Interviewer: How does a nanobody grip a mostly helical surface where lysines, arginine and glutamates surround a few nonpolar side chains? That is the problem posed by this site on an ester cyclase from Pedosphaera parvula.

The target sequence is: MRNGRTTLYNLMAKENATVVARWFEEVWNQGKVSTINELMAKDGLAYGLGAGPIHGPKGFLPFFQQIKSAFPDVNIKCEQFVTEGDLVATRWSATMTHGGHFLGKESTGKQVKTDGMSICRIRDGQILESWNNWDLHGVMQQLG

The starting binder is: EVQLVESGGGLVQAGGSLRLSCVASGILSADSFLAWYRQPPGNERDWVATIVGGATIYADSVKGRFTVSRDNAKNTLYLQMNSLEPEDTATYYCWDMISNIWGQGTLVTVSS

Designer: It has to accommodate the charges while finding something to pack against. Each mutant is compared with the template, the best design so far. All structures and outcomes here are computed predictions, and real binding may differ.

Interviewer: In the binder's CDR3, M97 rests against the target's A21 and F81. What does M to K at position 97 do?

Designer: The mutant is far inferior by the score and cannot be placed reliably on the target. A charge is probably unwelcome beside those nonpolar residues.

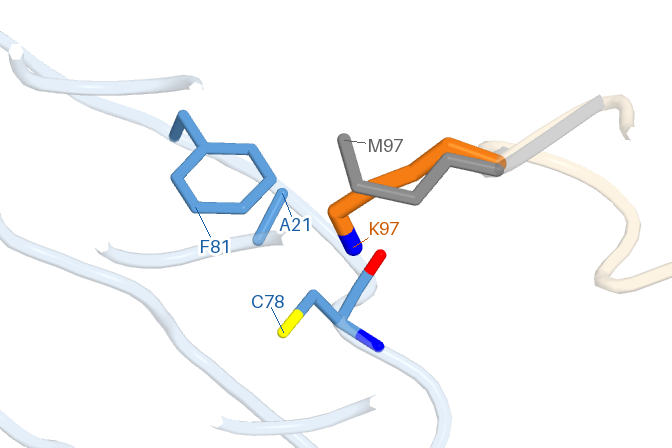
M to K at position 97, laid onto the template's pose, with the old side chain gray, the new one orange, and target residues A21, C78 and F81 blue. The close-ups each come from a single predicted structure, whose polar contacts are dashed; the discussion ignores those that don't recur across predictions.

Interviewer: In CDR2, A55 touches the target's K14. What about A to L at position 55?

Designer: The modelled interface deteriorates. Leucine reaches the target's L11 and E15 as well as K14, so extra contact alone is no guarantee of progress. It may crowd charged groups that prefer water.

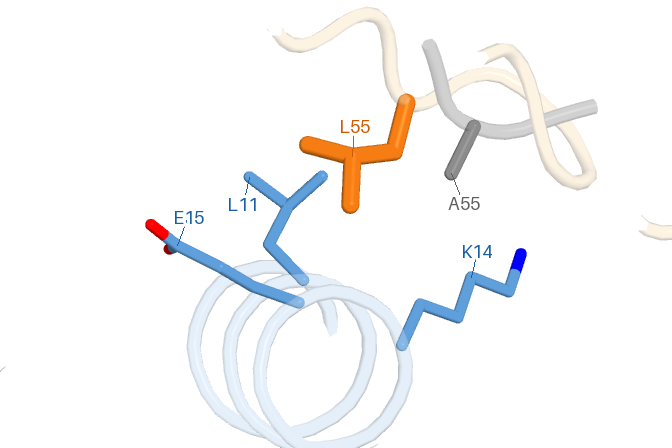
A to L at position 55, with target residues L11, K14 and E15.

Interviewer: T50, also in CDR2, lies against the target's T18. How does T to Q at position 50 fare?

Designer: It is inferior by the score. The binder adopts a different pose, with glutamine against the target's K77 and hydrogen bonded to the backbone of C78. The longer side chain may fit poorly in the original spot.

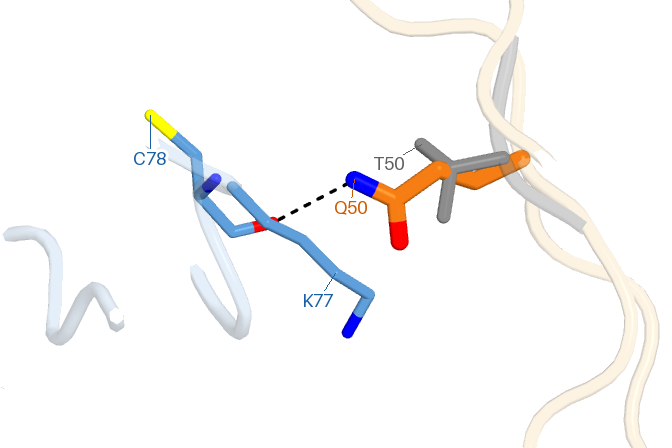
T to Q at position 50, with the old binder laid onto the new pose near target residues K77 and C78.

Interviewer: I57 in CDR2 meets the target's E15. What happens with I to L at position 57?

Designer: The modelled interface deteriorates. Leucine still meets E15. Elsewhere, the binder's D31 gains a salt bridge to the target's K14, while its E44 loses touch with the target's K32. These contacts don't clearly explain the decline.

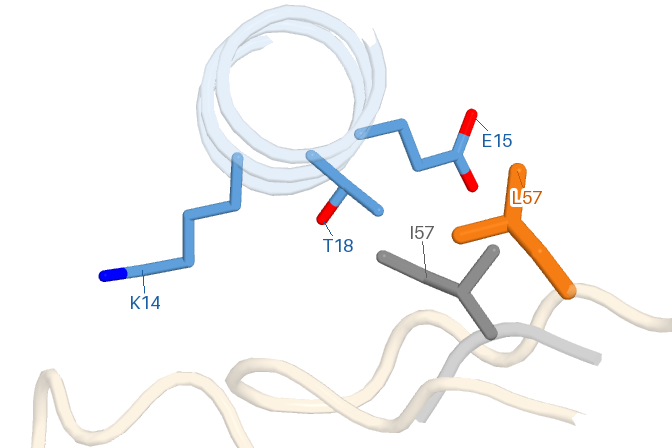
I to L at position 57, with target residues K14, E15 and T18.

Interviewer: Suppose T to I at position 50 comes with G to E at position 53. The threonine touches the target's T18, and the glycine, in CDR2, makes a backbone hydrogen bond to its K14.

Designer: That mutant is inferior by the score. Isoleucine contacts the target's T18 and R22, and glutamate forms a salt bridge with K14. However, the binder's D46 now sits near the target's E26. Those like charges may repel, but neither change can be blamed alone.

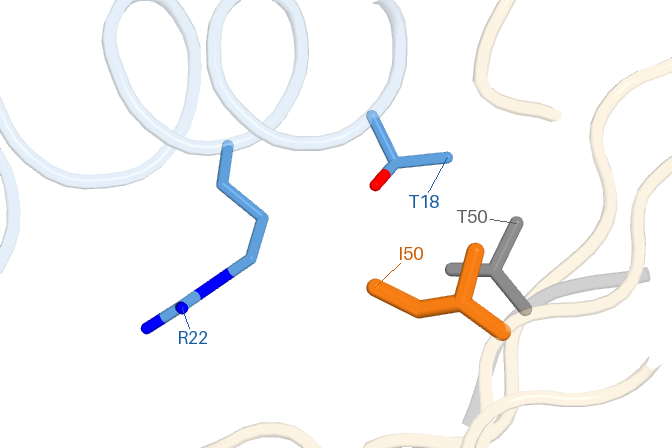
T to I at position 50, with target residues T18 and R22.

Interviewer: Back at the isoleucine beside the target's E15, what comes of I to W at position 57?

Designer: The modelled interface deteriorates sharply, and no dependable pose emerges. The large indole ring may simply not fit there.

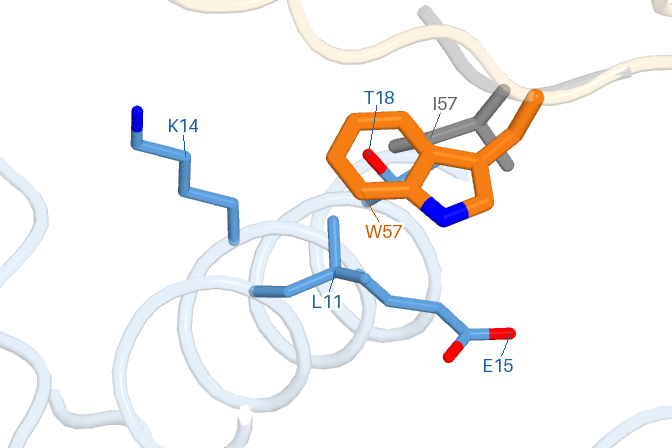
I to W at position 57, with target residues L11, K14, E15 and T18.

Interviewer: And M to N at position 97, where methionine covers the target's A21 and F81?

Designer: It is far inferior by the score, with the binder's placement left uncertain. Together with the lysine result, this suggests that the patch disfavors polar side chains, charged or not. The starting design remains the template.

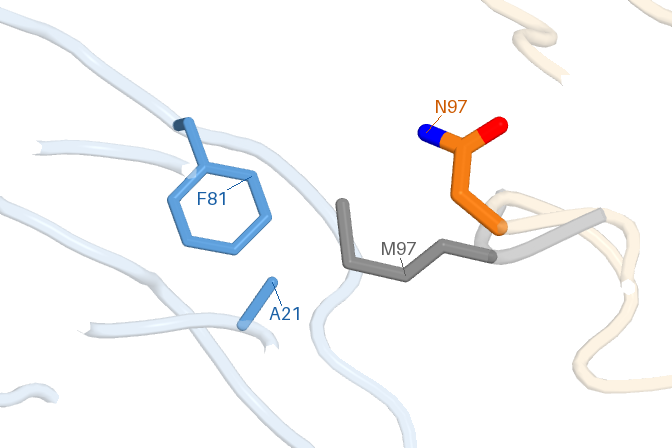
M to N at position 97, laid onto the template's pose beside target residues A21 and F81.

Interviewer: What about G to D at position 53, where glycine has that backbone hydrogen bond to the target's K14?

Designer: The modelled interface improves, and this mutant becomes the template. Aspartate lies against K14 and forms a salt bridge with it. The likely gain is a carboxylate to pair with lysine's positive charge, which glycine cannot offer.

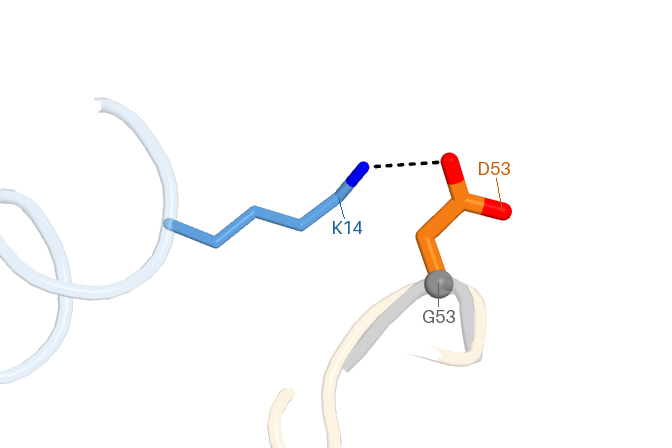
G to D at position 53, with target residue K14.

Interviewer: From that template, with aspartate paired to the target's K14, what does D to V at position 53 do?

Designer: The mutant is far inferior by the score. Valine only grazes K14 and cannot form a salt bridge. The binder's A55 also loses K14, and its F33 and M97 lose the target's F81, so the charge pair may help seat the other loops.

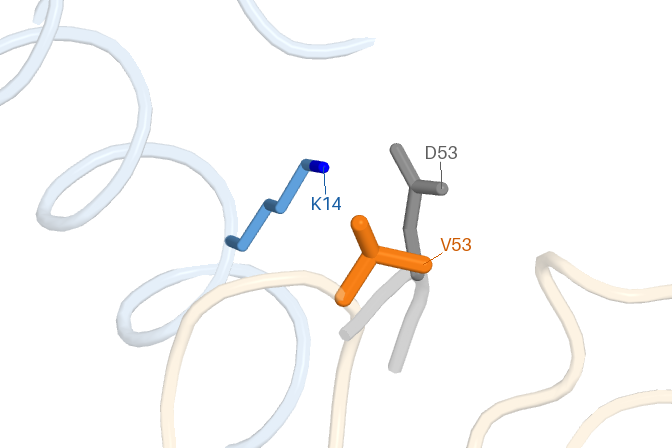
D to V at position 53, with target residue K14.

Interviewer: Take D to N at position 53 together with S to R at position 99. The aspartate pairs with the target's K14, while the serine, in CDR3, just brushes its K77.

Designer: The modelled interface deteriorates greatly. Asparagine hardly reaches K14, arginine makes only marginal contact with K77, and the binder's M97 comes away from the target's F81. Asparagine is shaped much like aspartate, so the missing charge is a plausible cause, although arginine near a lysine could also contribute.

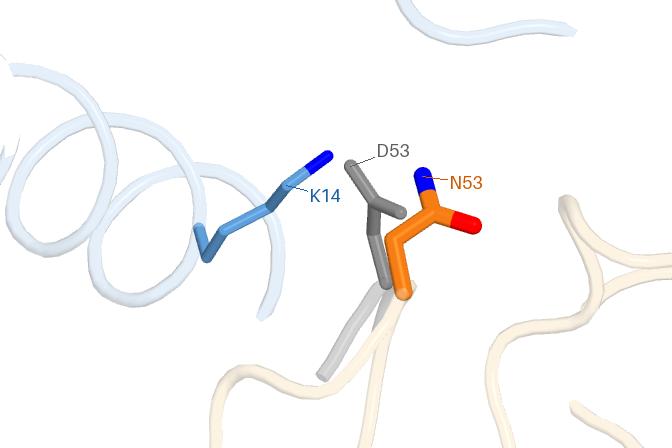
D to N at position 53, with target residue K14.

Interviewer: In the template, F33 of CDR1 contacts the target's A17 and F81, and D53 still pairs with its K14. What about F to I at position 33 plus D to Y at position 53?

Designer: By the score, this is far inferior. Isoleucine scarcely meets the target's A17 and T18. Tyrosine leans on K14 without a salt bridge, and the binder's A55 loses that lysine. Both lost charge pairing and looser packing may matter, but their effects can't be separated.

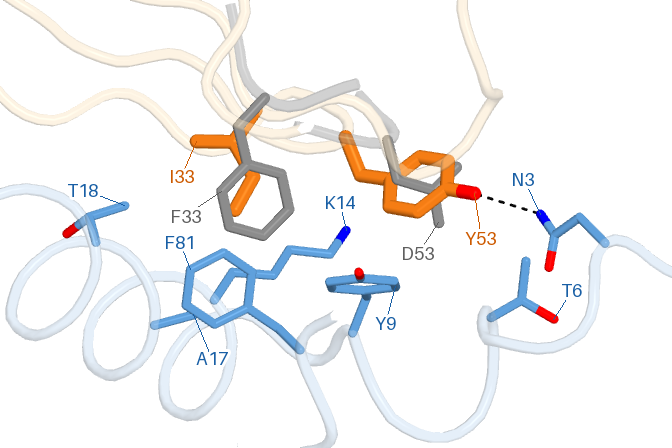
F to I at position 33 and D to Y at position 53, with target residues including K14, A17, T18 and F81.

Interviewer: Now consider F to M at position 33 with V to W at position 52. The phenylalanine sits against the target's A17 and F81, and the valine, in CDR2, against its K14.

Designer: This mutant is superior by the score, and both changes enter the template. Methionine contacts the target's T18 and A21, tryptophan spans its K14 and A17, and the binder's I57 now reaches K14 too. The broad ring may cover lysine's hydrocarbon stem while flexible methionine adapts alongside, though the credit belongs to the pair.

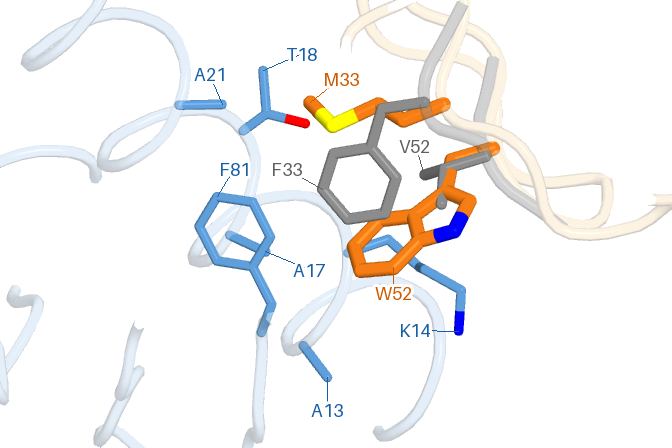
F to M at position 33 and V to W at position 52, with target residues including K14, A17, T18 and A21.

Interviewer: The binder's M97 still lies on the target's A21 and F81. How does M to V at position 97 turn out?

Designer: The modelled interface improves, so valine is carried forward. It keeps the contact with F81, though not A21, and the binder's neighboring I98 gains one with the target's E79. Unlike lysine and asparagine, valine keeps this spot nonpolar, and its compactness may let CDR3 settle closer.

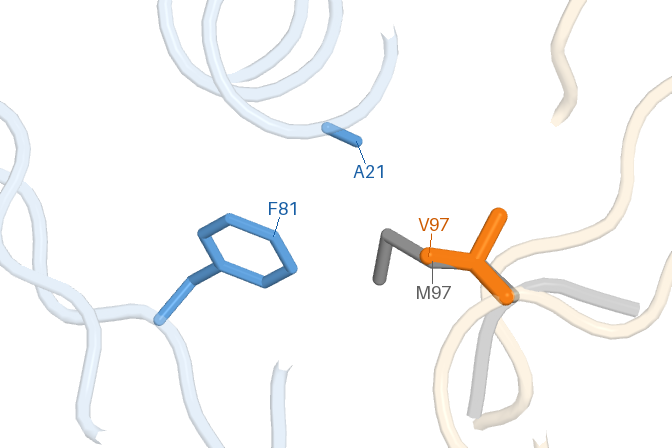
M to V at position 97, with target residues A21 and F81.

Interviewer: On this template, what does T to Q at position 50 give? The threonine still touches the target's T18.

Designer: It is inferior by the score here too. This time glutamine stays against T18 and hydrogen bonds to it. That bond may not repay the cost of taking a flexible amide out of water and fixing it in place, so threonine stays.

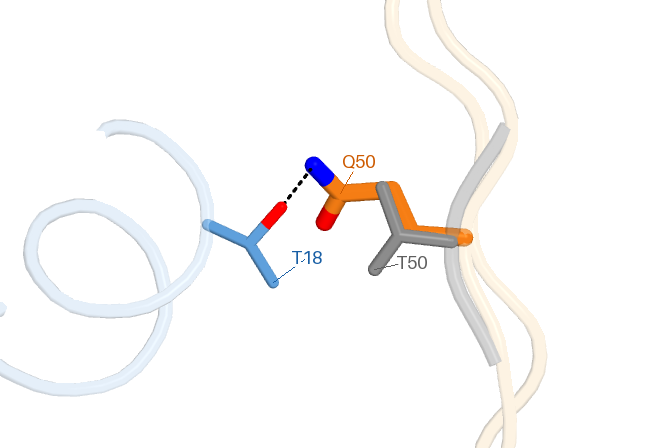
T to Q at position 50, with target residue T18.

Interviewer: And W to Y at position 52, where tryptophan covers the target's K14 and A17?

Designer: The two are about level by the score, and the template keeps tryptophan. Tyrosine touches the same residues, which suggests that either aromatic face can serve.

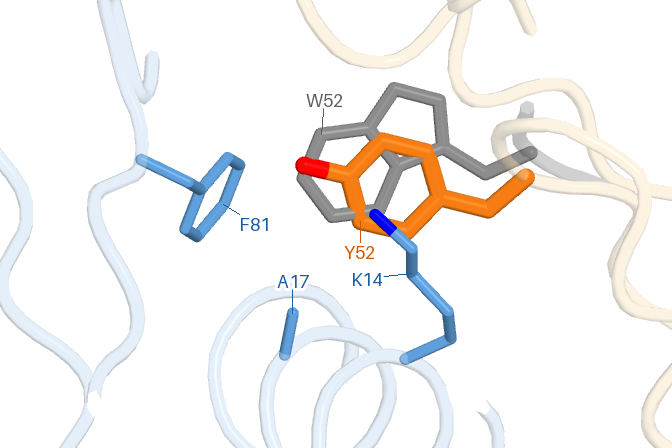
W to Y at position 52, with target residues K14, A17 and F81.

Interviewer: Which design comes out best overall?

Designer: The one combining F to M at position 33, V to W at position 52, G to D at position 53 and M to V at position 97. It is far superior to the start by the score, and its interface is predicted with confidence. In this complex, the binder's M33 rests on the target's F81.

Its sequence is: EVQLVESGGGLVQAGGSLRLSCVASGILSADSMLAWYRQPPGNERDWVATIWDGATIYADSVKGRFTVSRDNAKNTLYLQMNSLEPEDTATYYCWDVISNIWGQGTLVTVSS

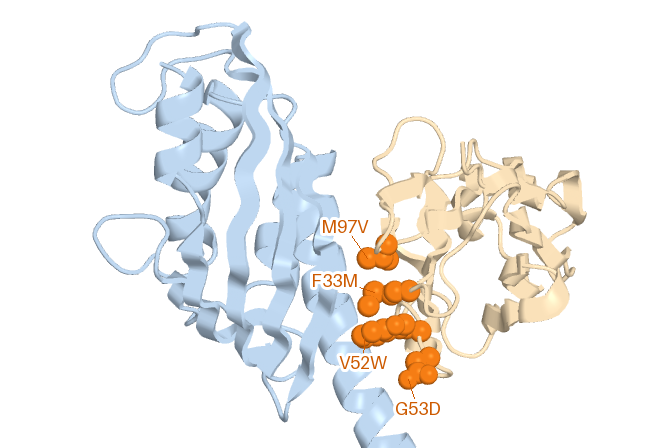
The whole final complex, with the target pale blue, the binder pale orange, and side chains that differ from the start as orange spheres.

Interviewer: So what does this target want from a binder?

Designer: The predictions favor surrounding the target's K14 with CDR2: aspartate at position 53 to pair with its charge, and tryptophan or tyrosine at 52 across it and A17. At the target's F81 they favor nonpolar side chains, with valine at binder position 97 joined by M33 and I98.

The framework keeps its starting contacts, whose importance these mutants don't test. Its Y37 hydrogen bonds to the target's E26, its W47 covers the target's T18 and R22, and its E44, R45 and D46 engage the target's K32. The binder's W102, along with W95 of CDR3, meets the target's E25.

The predictions disfavor lysine or asparagine at binder position 97, giving up the negative charge at 53, and glutamine at 50. Leucine at 55 and leucine or tryptophan at 57 also fare worse, so they favor keeping the binder's T50, A55 and I57.